Minibinder variants against nucleoside 2-deoxyribosyltransferase

The target was nucleoside 2-deoxyribosyltransferase: MLRMFVTAPFLNEETKDQINYLCSLVKKAGFIDYCFSRDEKEFADSQEMMSRAKEEIEKSDCLLIDMTDKPTGRALEAGMAYALGKKVVVIMKKGTQIKDTTRGVSTLVIEYNNIDEIVAPLSRLV

Starting binder: SNLPFAQLSPQQQQERREEDEAMLDYLKGKTDDDEIDRILNIFRRAARARRAGDRKAVNEAIQEGMDFIIRVMRAARLARARGGPPAFVAALSN

Structure prediction before any mutation:
């Protein structure tokens, strides 16, 4: 069973339902989901946090990133996945523009109107 | 240097100020897409190194990306201390 490193915004009361729902869709598509924001505790500093992210990406087969809001911090994790030879799956709302660099590191780009639409194309990777 | 600003020597304090000003100047006029490009280009070079079996170059590229983000965050704190961020200060989700 393939492992997906799910990138997501910081976990808080405003984001927790969104994060949990995204992870549930990845699971529904047939992946073992790992979400750094959901599954990790606080870190001593940013260097420790990034070292732990690198370790978990190394254990994963794929990384998922939503580019709709241009997440610069999560782009670091996507870049790490690419450098480590992992498949990078980009999801985004229809109409989102991404640059050639983002397209160049991606294995698959999924455009959606409703986030539920990612399940079918993700399932074809399994 | 990871020392608090007040613990730095006067020369180190001046170097830190110069680094922060250069980063703020660099970030003026940069969009989120520009920062994403910068980060991803670091790792595109690393992917070539990985295919060549050069694990040191991969680790160096990862460290370079992390160092860049730390400098952006430091510059953002300076901009806030001055009474407001410039037009562009990218906050990274941690």
């Amino acid at each position: 069973m393939l492992r997906m490193f799910v990138t997501a915004p910081f976990l808080n009361e405003e984001t927790k339902d969104q994060i949990n729902y995204l992870c549930s869709l990845v699971k529904k598509a047939g992946f073992i989901d790992y979400c750094f924001s959901r599954d990790e505790k606080e870190f001593a500093d940013s260097q420790e946090m990034m070292s732990r992210a690198k370790e978990e990406i190394e254990k994963s087969d794929c990384l998922l990133i939503d580019m709709t809001d241009k997440p610069t911090g999560r782009a670091l994790e996507a870049g790490m996945a690419y450098a480590l030879g992992k498949k990078v799956v980009v999801i985004m709302k229809k109409g989102t523009q991404i640059k050639d660099t983002t397209r160049g590191v991606s294995t698959l780009v999924i455009e959606y109107n409703n986030i539920d639409e990612i399940v079918a194309p993700l399932s074809r990777l399994v | 240097s990871n020392l608090p600003f007040a613990q730095l020597s006067p020369q180190q304090q001046q170097e830190r100020r110069e680094e922060d000003e250069a980063m703020l100047d660099y970030l003026k006029g940069k969009t989120d897409d520009d920062e994403i490009d910068r980060i991803l280009n670091i790792f595109r070079r690393a992917a070539r190194a990985r295919r060549a079996g050069d694990r040191k170059a991969v680790n160096e590229a990862i460290q370079e990306g992390m160092d860049f983000i730390i400098r952006v965050m430091r510059a953002a704190r300076l901009a806030r201390a001055r009474g407001g961020p410039p037009a562009f200060v990218a906050a990274l989700s941690n």

All structures and outcomes here were computed, and none was confirmed by experiment.

The first variant carried Asp37Phe in binder helix 2, where the aspartate had formed a salt bridge with target Lys99 and a hydrogen bond to Thr101. With this substitution, predicted affinity fell, and the starting design was kept. Phenylalanine lay against target Thr101 but made neither polar bond, so a bulky ring was probably poor compensation at this polar spot.

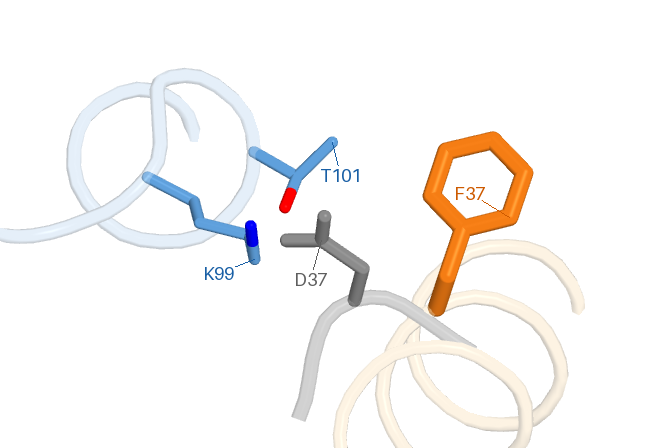
Asp37Phe beside target Lys99 and Thr101, with the old side chain gray, the new one orange and target residues blue. Throughout, dashed lines are the polar contacts of just the one model drawn; a bond that most other predictions lack is treated as absent in the text.

Asp32Pro, near the start of helix 2, replaced a residue that touched target Lys70 and Thr72. Set against the starting design, the variant came out ahead in predicted affinity and became the best design so far. Proline retained only the contact with target Lys70, so the gain may have come from its rigid ring steadying the start of the helix.

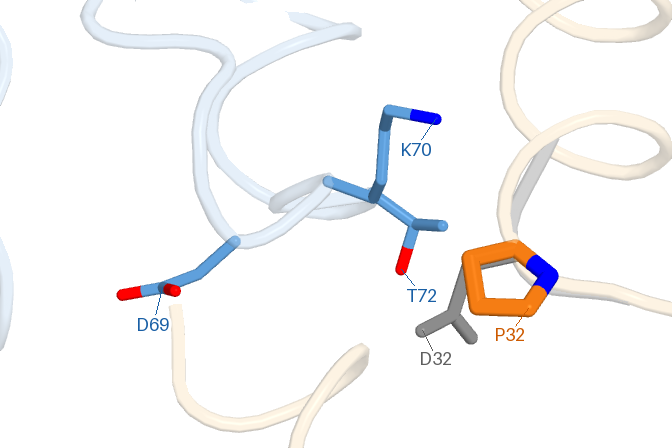
Asp32Pro with target Asp69, Lys70 and Thr72.

Asn2Ser and Asn94Ser altered the binder's two ends. Asn2 had no stable target contact, while Asn94 rested on target Phe10 and made a backbone hydrogen bond to Arg74. The prediction was roughly equivalent to the best design so far, and neither substitution was kept. Ser94 lost the packing but preserved the hydrogen bond, suggesting that the asparagine side chain contributed little.

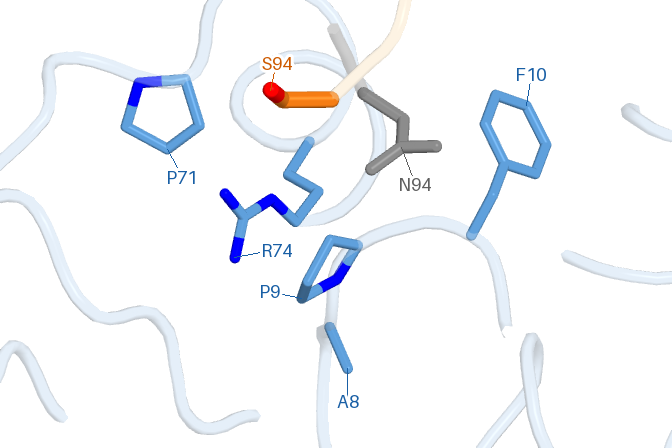
Asn94Ser with target Phe10, Pro71 and Arg74.

Ile36Glu and Arg50Ser in helix 2 came with Asn94Gln. Ile36 had nestled among target Met67, Lys70, Thr72 and Ala75, Arg50 touched target Leu84, and Asn94 met target Phe10 and Arg74. For this variant, predicted affinity fell far below the best design so far. The binder could not be placed reliably on the target. A charge in the largely nonpolar site around position 36 was a plausible cause, though the substitutions were not separated.

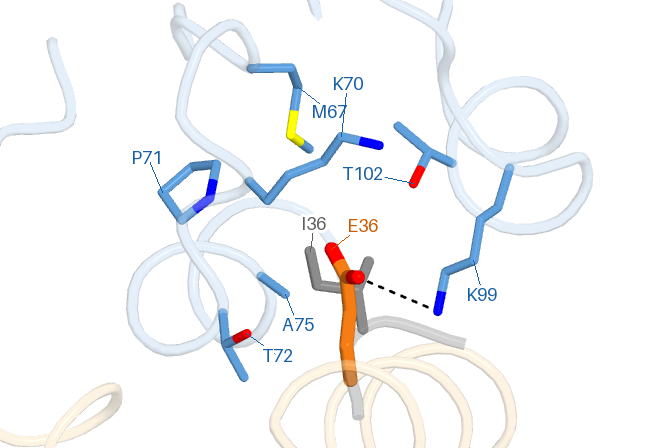
Ile36Glu with target Met67, Lys70, Thr72 and Ala75.

Ile36Asp put a shorter acid into the same site, while Asn94Ser again replaced the residue on target Phe10. The resulting binder was predicted to be much looser than the best design so far, and it had no dependable bound arrangement. Because Asn94Ser had been tolerated earlier, the likely cause was exchanging isoleucine's hydrophobic packing for a carboxylate, which is costly to remove from water.

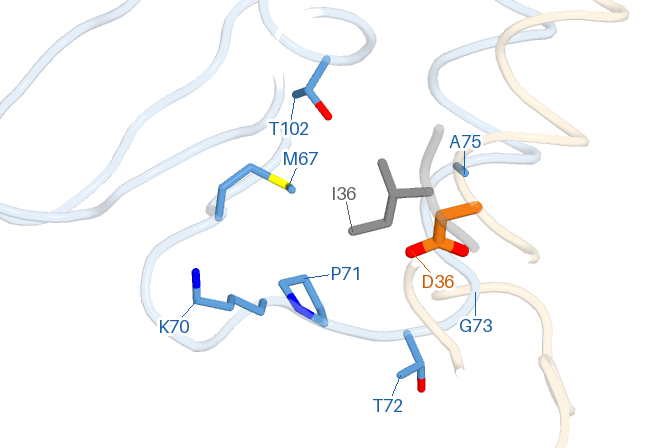
Ile36Asp with target Met67, Lys70, Thr72 and Ala75.

Asn94Gln alone lengthened the terminal residue that met target Phe10 and Arg74. The change was about neutral for predicted binding and was not retained. Glutamine only grazed target Pro71, Gly73 and Arg74, which suggested that the original terminal contacts were dispensable.

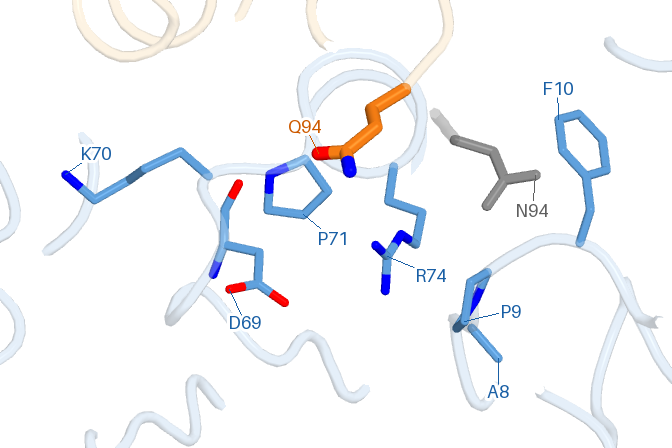
Asn94Gln with target Phe10, Pro71 and Arg74.

Met23Phe in helix 1, Lys30Arg in the following loop and Met73Gly in helix 3 were combined. Of the old residues, only Met73 had a consistent partner, target Met49. With these substitutions, predicted affinity held about steady, leaving the best design so far unchanged. None of the new residues made a lasting target contact, so the methionine pairing appeared to matter little.

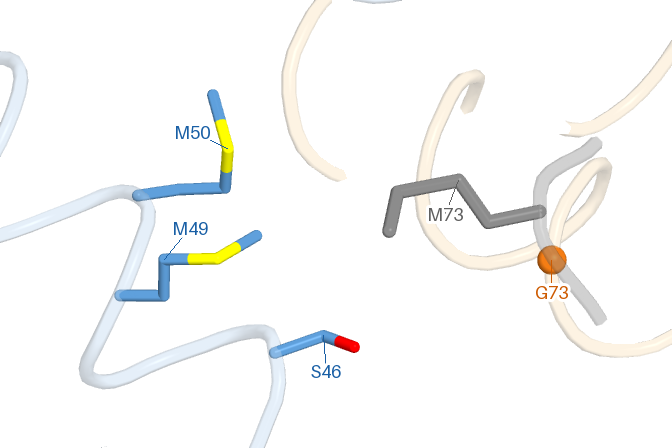
Met73Gly with target Ser46, Met49 and Met50.

Leu40Val in helix 2 was joined by Ile70Val and Arg77Ala in helix 3. Leu40 had fitted against target Thr101, Thr102 and Val105, while Ile70 contacted target Ser46 and Arg77 just reached it. Set against the best design so far, predicted affinity came out far behind. Val70 kept its contact and Ala77 had no stable one, while Val40 no longer reached target Thr102 and binder Asp37 lost its salt bridge. Valine, shorter than leucine and less suited to a helix, may have loosened the fit at position 40, although that substitution was never isolated.

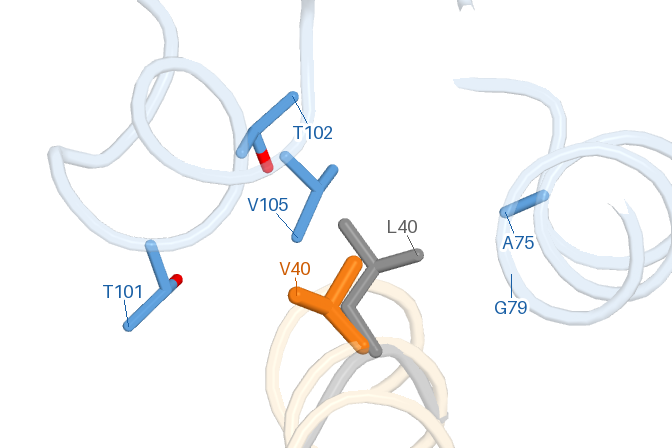
Leu40Val with target Thr101, Thr102 and Val105.

Phe43Leu and Arg50Met in helix 2 came with Arg77Glu. Phe43 had covered target Leu76, Gly79, Met80 and Ala83, Arg50 touched target Leu84, and Arg77 brushed target Ser46. The computed result roughly matched the best design so far, which stayed in place. Leu43 still met target Gly79 and Met80, binder Met50 kept the Leu84 contact, and Glu77 had no steady partner. Binder Gln63 gained a hydrogen bond to target Gln47. A smaller nonpolar residue seemed adequate at position 43, unless other changes masked a loss.

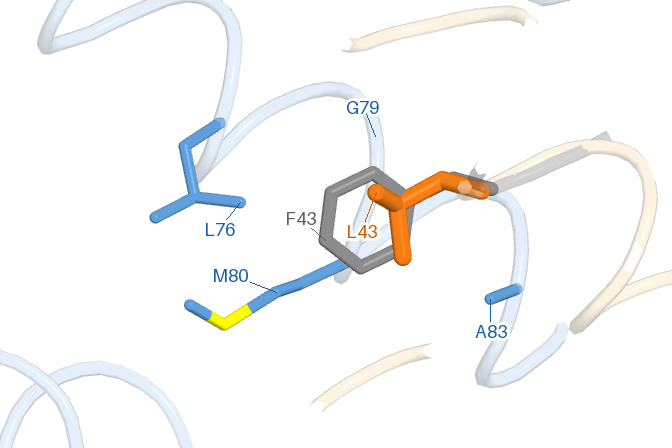
Phe43Leu with target Leu76, Gly79, Met80 and Ala83.

Pro32Asp was paired with Ala91Ser in helix 4. Pro32 had rested against target Lys70, and Ala91 skimmed target Thr72. For this variant, predicted affinity fell relative to the best design so far, so proline stayed. Asp32 touched both target residues, Ser91 remained marginal, and binder Phe88 gained a contact with target Thr72 as binder Glu35 lost one. Given the earlier result for Asp32Pro alone, losing proline's rigidity was the likelier explanation.

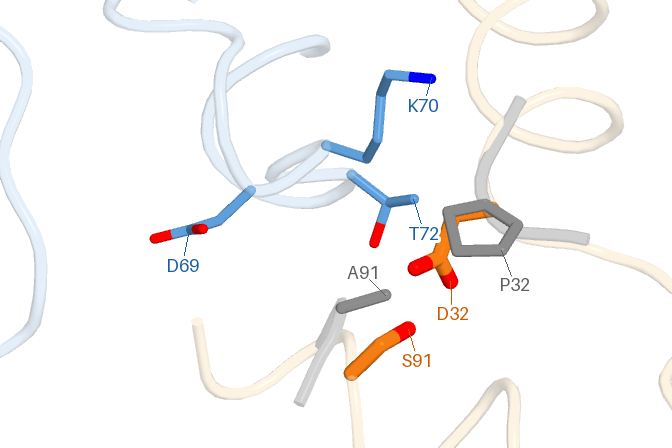
Pro32Asp and Ala91Ser with target Asp69, Lys70 and Thr72.

Met66Tyr in helix 3 accompanied Asn94Ser. Met66 had lain against target Met50 and Met80, and Asn94 against target Phe10. This binder was predicted to be about as tight as the best design so far and was not adopted. Tyr66 contacted target Met50 and hydrogen-bonded to Ser46, while Ser94 had no persistent contact. The new polar bond may have offset the lost packing with target Met80.

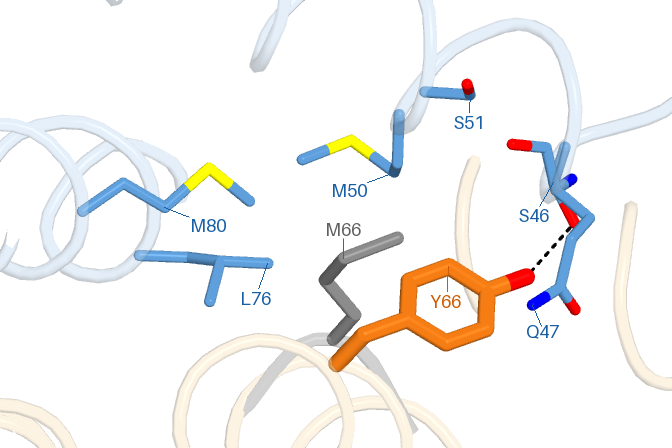
Met66Tyr with target Ser46, Met50 and Met80.

Glu35Val in helix 2 and Ile69Val in helix 3 came together. Glu35 had touched target Thr72, and Ile69 target Met50 and Leu76. The pair helped predicted binding and joined Pro32 in the best design so far. Both valines kept those partners, while binder Gln63 gained a hydrogen bond to target Gln47 and binder Ile39 lost contact with target Leu76. Valine may have suited the methyl group of target Thr72 better than glutamate did, or helix 3 may have settled differently, but neither substitution could be credited alone.

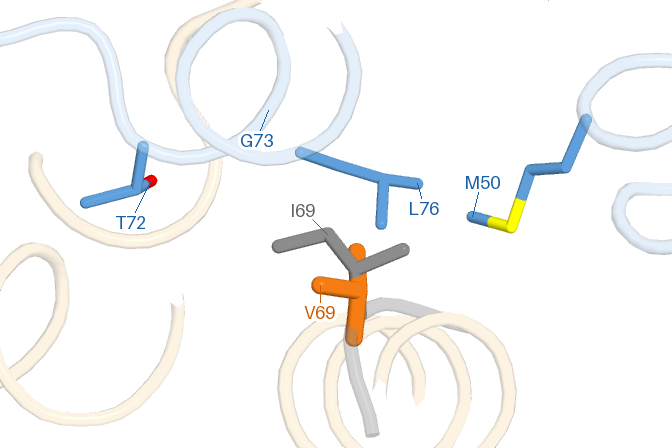
Ile69Val with target Met50 and Leu76.

Ile36Glu was next combined with Val69Ile and Asn94Ser. Ile36 still occupied the site beside target Met67, Val69 met target Met50 and Leu76, and Asn94 now only skimmed the surface around target Phe10. With these substitutions, predicted affinity fell sharply from the best design so far. Ile69 kept the same partners and Ser94 had no stable one. Glu36 formed a salt bridge with target Lys99 but lost Met67 and Lys70, and binder Pro32 and Asp33 also let go of Lys70. The new charge pair apparently could not replace those contacts.

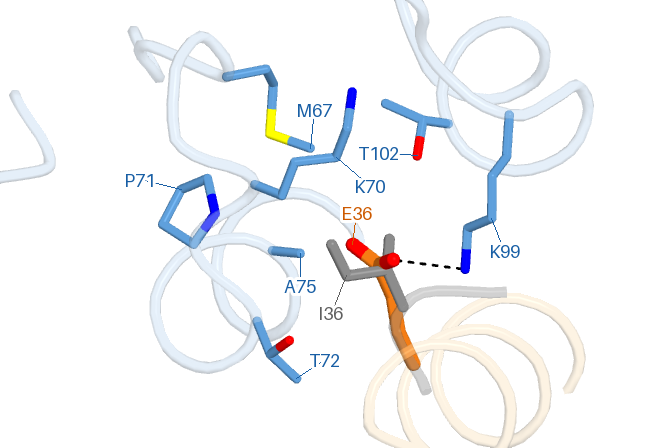
Ile36Glu with target Met67, Lys70, Thr72, Ala75 and Lys99.

Ile36Asp, at that same site, came with Arg44Ile and Ile70Val. Arg44 in helix 2 had lain along target Tyr82 and Val105, and Ile70 against target Ser46, Gln47 and Met50. Predicted affinity came out behind the best design so far. Ile44 preserved its partners, but Asp36 retained only target Ala75 and Val70 only target Ser46. Binder Pro32 and Asp33 again lost target Lys70. Disruption around position 36 probably contributed, perhaps cushioned by new contacts such as a hydrogen bond from binder Arg50 to the backbone of target Ala83.

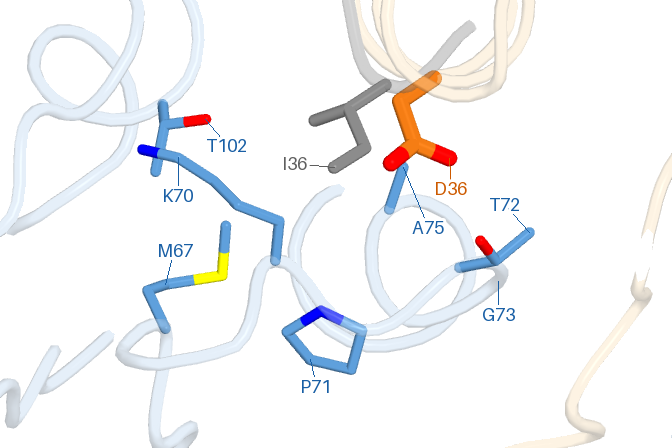
Ile36Asp with target Met67, Lys70, Thr72 and Ala75.

Ile36Ala and Val69Ile changed the residues facing target Met67 and Leu76, respectively. The prediction was far worse than for the best design so far. Ala36 made only glancing contact with target Thr72 and Ala75, whereas Ile69 kept its partners. Elsewhere, binder Pro32 traded its packing against target Lys70 for a backbone hydrogen bond to Thr72, and binder Leu40 lost target Val105. Since alanine added no charge, position 36 seemed to need nonpolar bulk, although reversing Ile69Val may also have cost something.

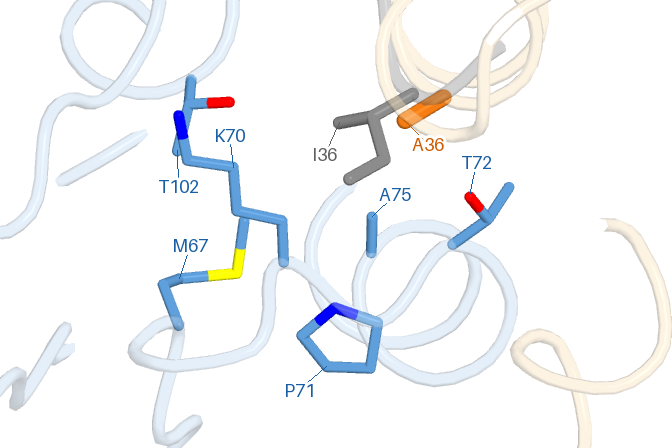
Ile36Ala with target Met67, Thr72 and Ala75.

Lys28Asn, Arg44Ile and Asn94Gln were tried together. Lys28 sat in a loop without a regular target partner, Arg44 contacted target Tyr82 and Val105, and Asn94 made only light contacts. For this variant, predicted affinity stayed about level with the best design so far, and nothing was carried forward. Asn28 remained unengaged, Gln94 leaned on target Pro71, and Ile44 added target Thr101 to the existing partners. Packing without a positive charge thus appeared sufficient at position 44.

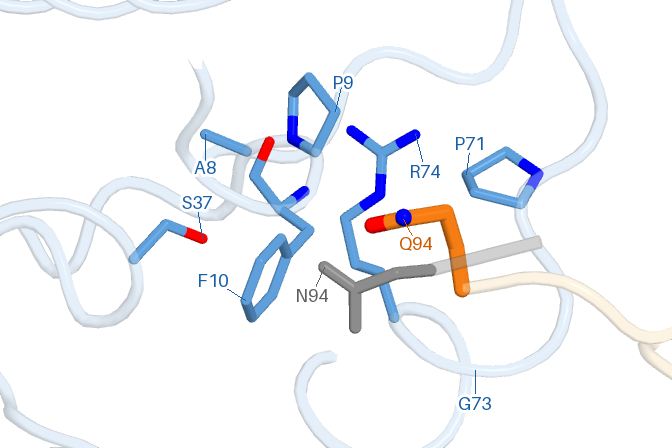
Asn94Gln with target Phe10, Pro71, Gly73 and Arg74.

Asp37Thr and Phe43His in helix 2 were combined with Leu92Trp in helix 4. Asp37 had bonded to target Lys99 and Thr101, Phe43 covered target Leu76, Gly79, Met80 and Ala83, and Leu92 scarcely reached target Thr72. The resulting binder was predicted to be tighter than the best design so far, and all three substitutions were kept. Trp92 now rested against target Thr72, Thr37 touched target Thr101 without the former polar bonds, and His43 kept every partner but target Leu76. Binder Ile39 regained that leucine, while binder Ala46 met target Ala83 and binder Arg50 hydrogen-bonded to its backbone. The larger tryptophan and the added contacts along helix 2 may have outweighed the lost salt bridge, but the individual contributions were unresolved.

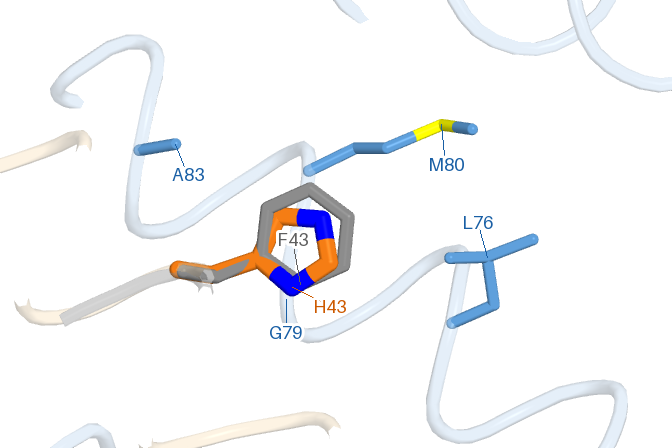
Phe43His with target Leu76, Gly79, Met80 and Ala83.

The overall best design carried Asp32Pro, Glu35Val, Asp37Thr, Phe43His, Ile69Val and Leu92Trp. It was predicted to bind far better than the starting design, with a confidently modelled interface.

Final binder: SNLPFAQLSPQQQQERREEDEAMLDYLKGKTPDDVITRILNIHRRAARARRAGDRKAVNEAIQEGMDFVIRVMRAARLARARGGPPAFVAAWSN

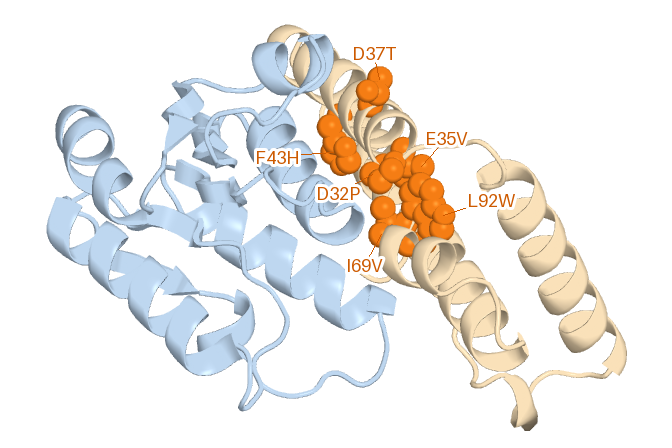
The final complex, with the target pale blue, the binder pale orange and side chains that differ from the start as orange spheres.

The predictions favored an interface carried by binder helix 2, above all by a bulky nonpolar residue at position 36 against target Met67, Lys70, Thr72 and Ala75. They also favored proline at 32 and, less certainly, leucine at 40 against target Thr101, Thr102 and Val105. Helix 3 supplied mostly nonpolar packing around target Met50. Valines at binder positions 35 and 69 were favored as a pair, and Thr37, His43 and Trp92 as a group, while positions 43, 44, 50, 66 and 94 tolerated more than one side chain. The predictions argued against an acid or alanine at binder position 36, phenylalanine at 37, aspartate at 32 and, tentatively, valine at 40.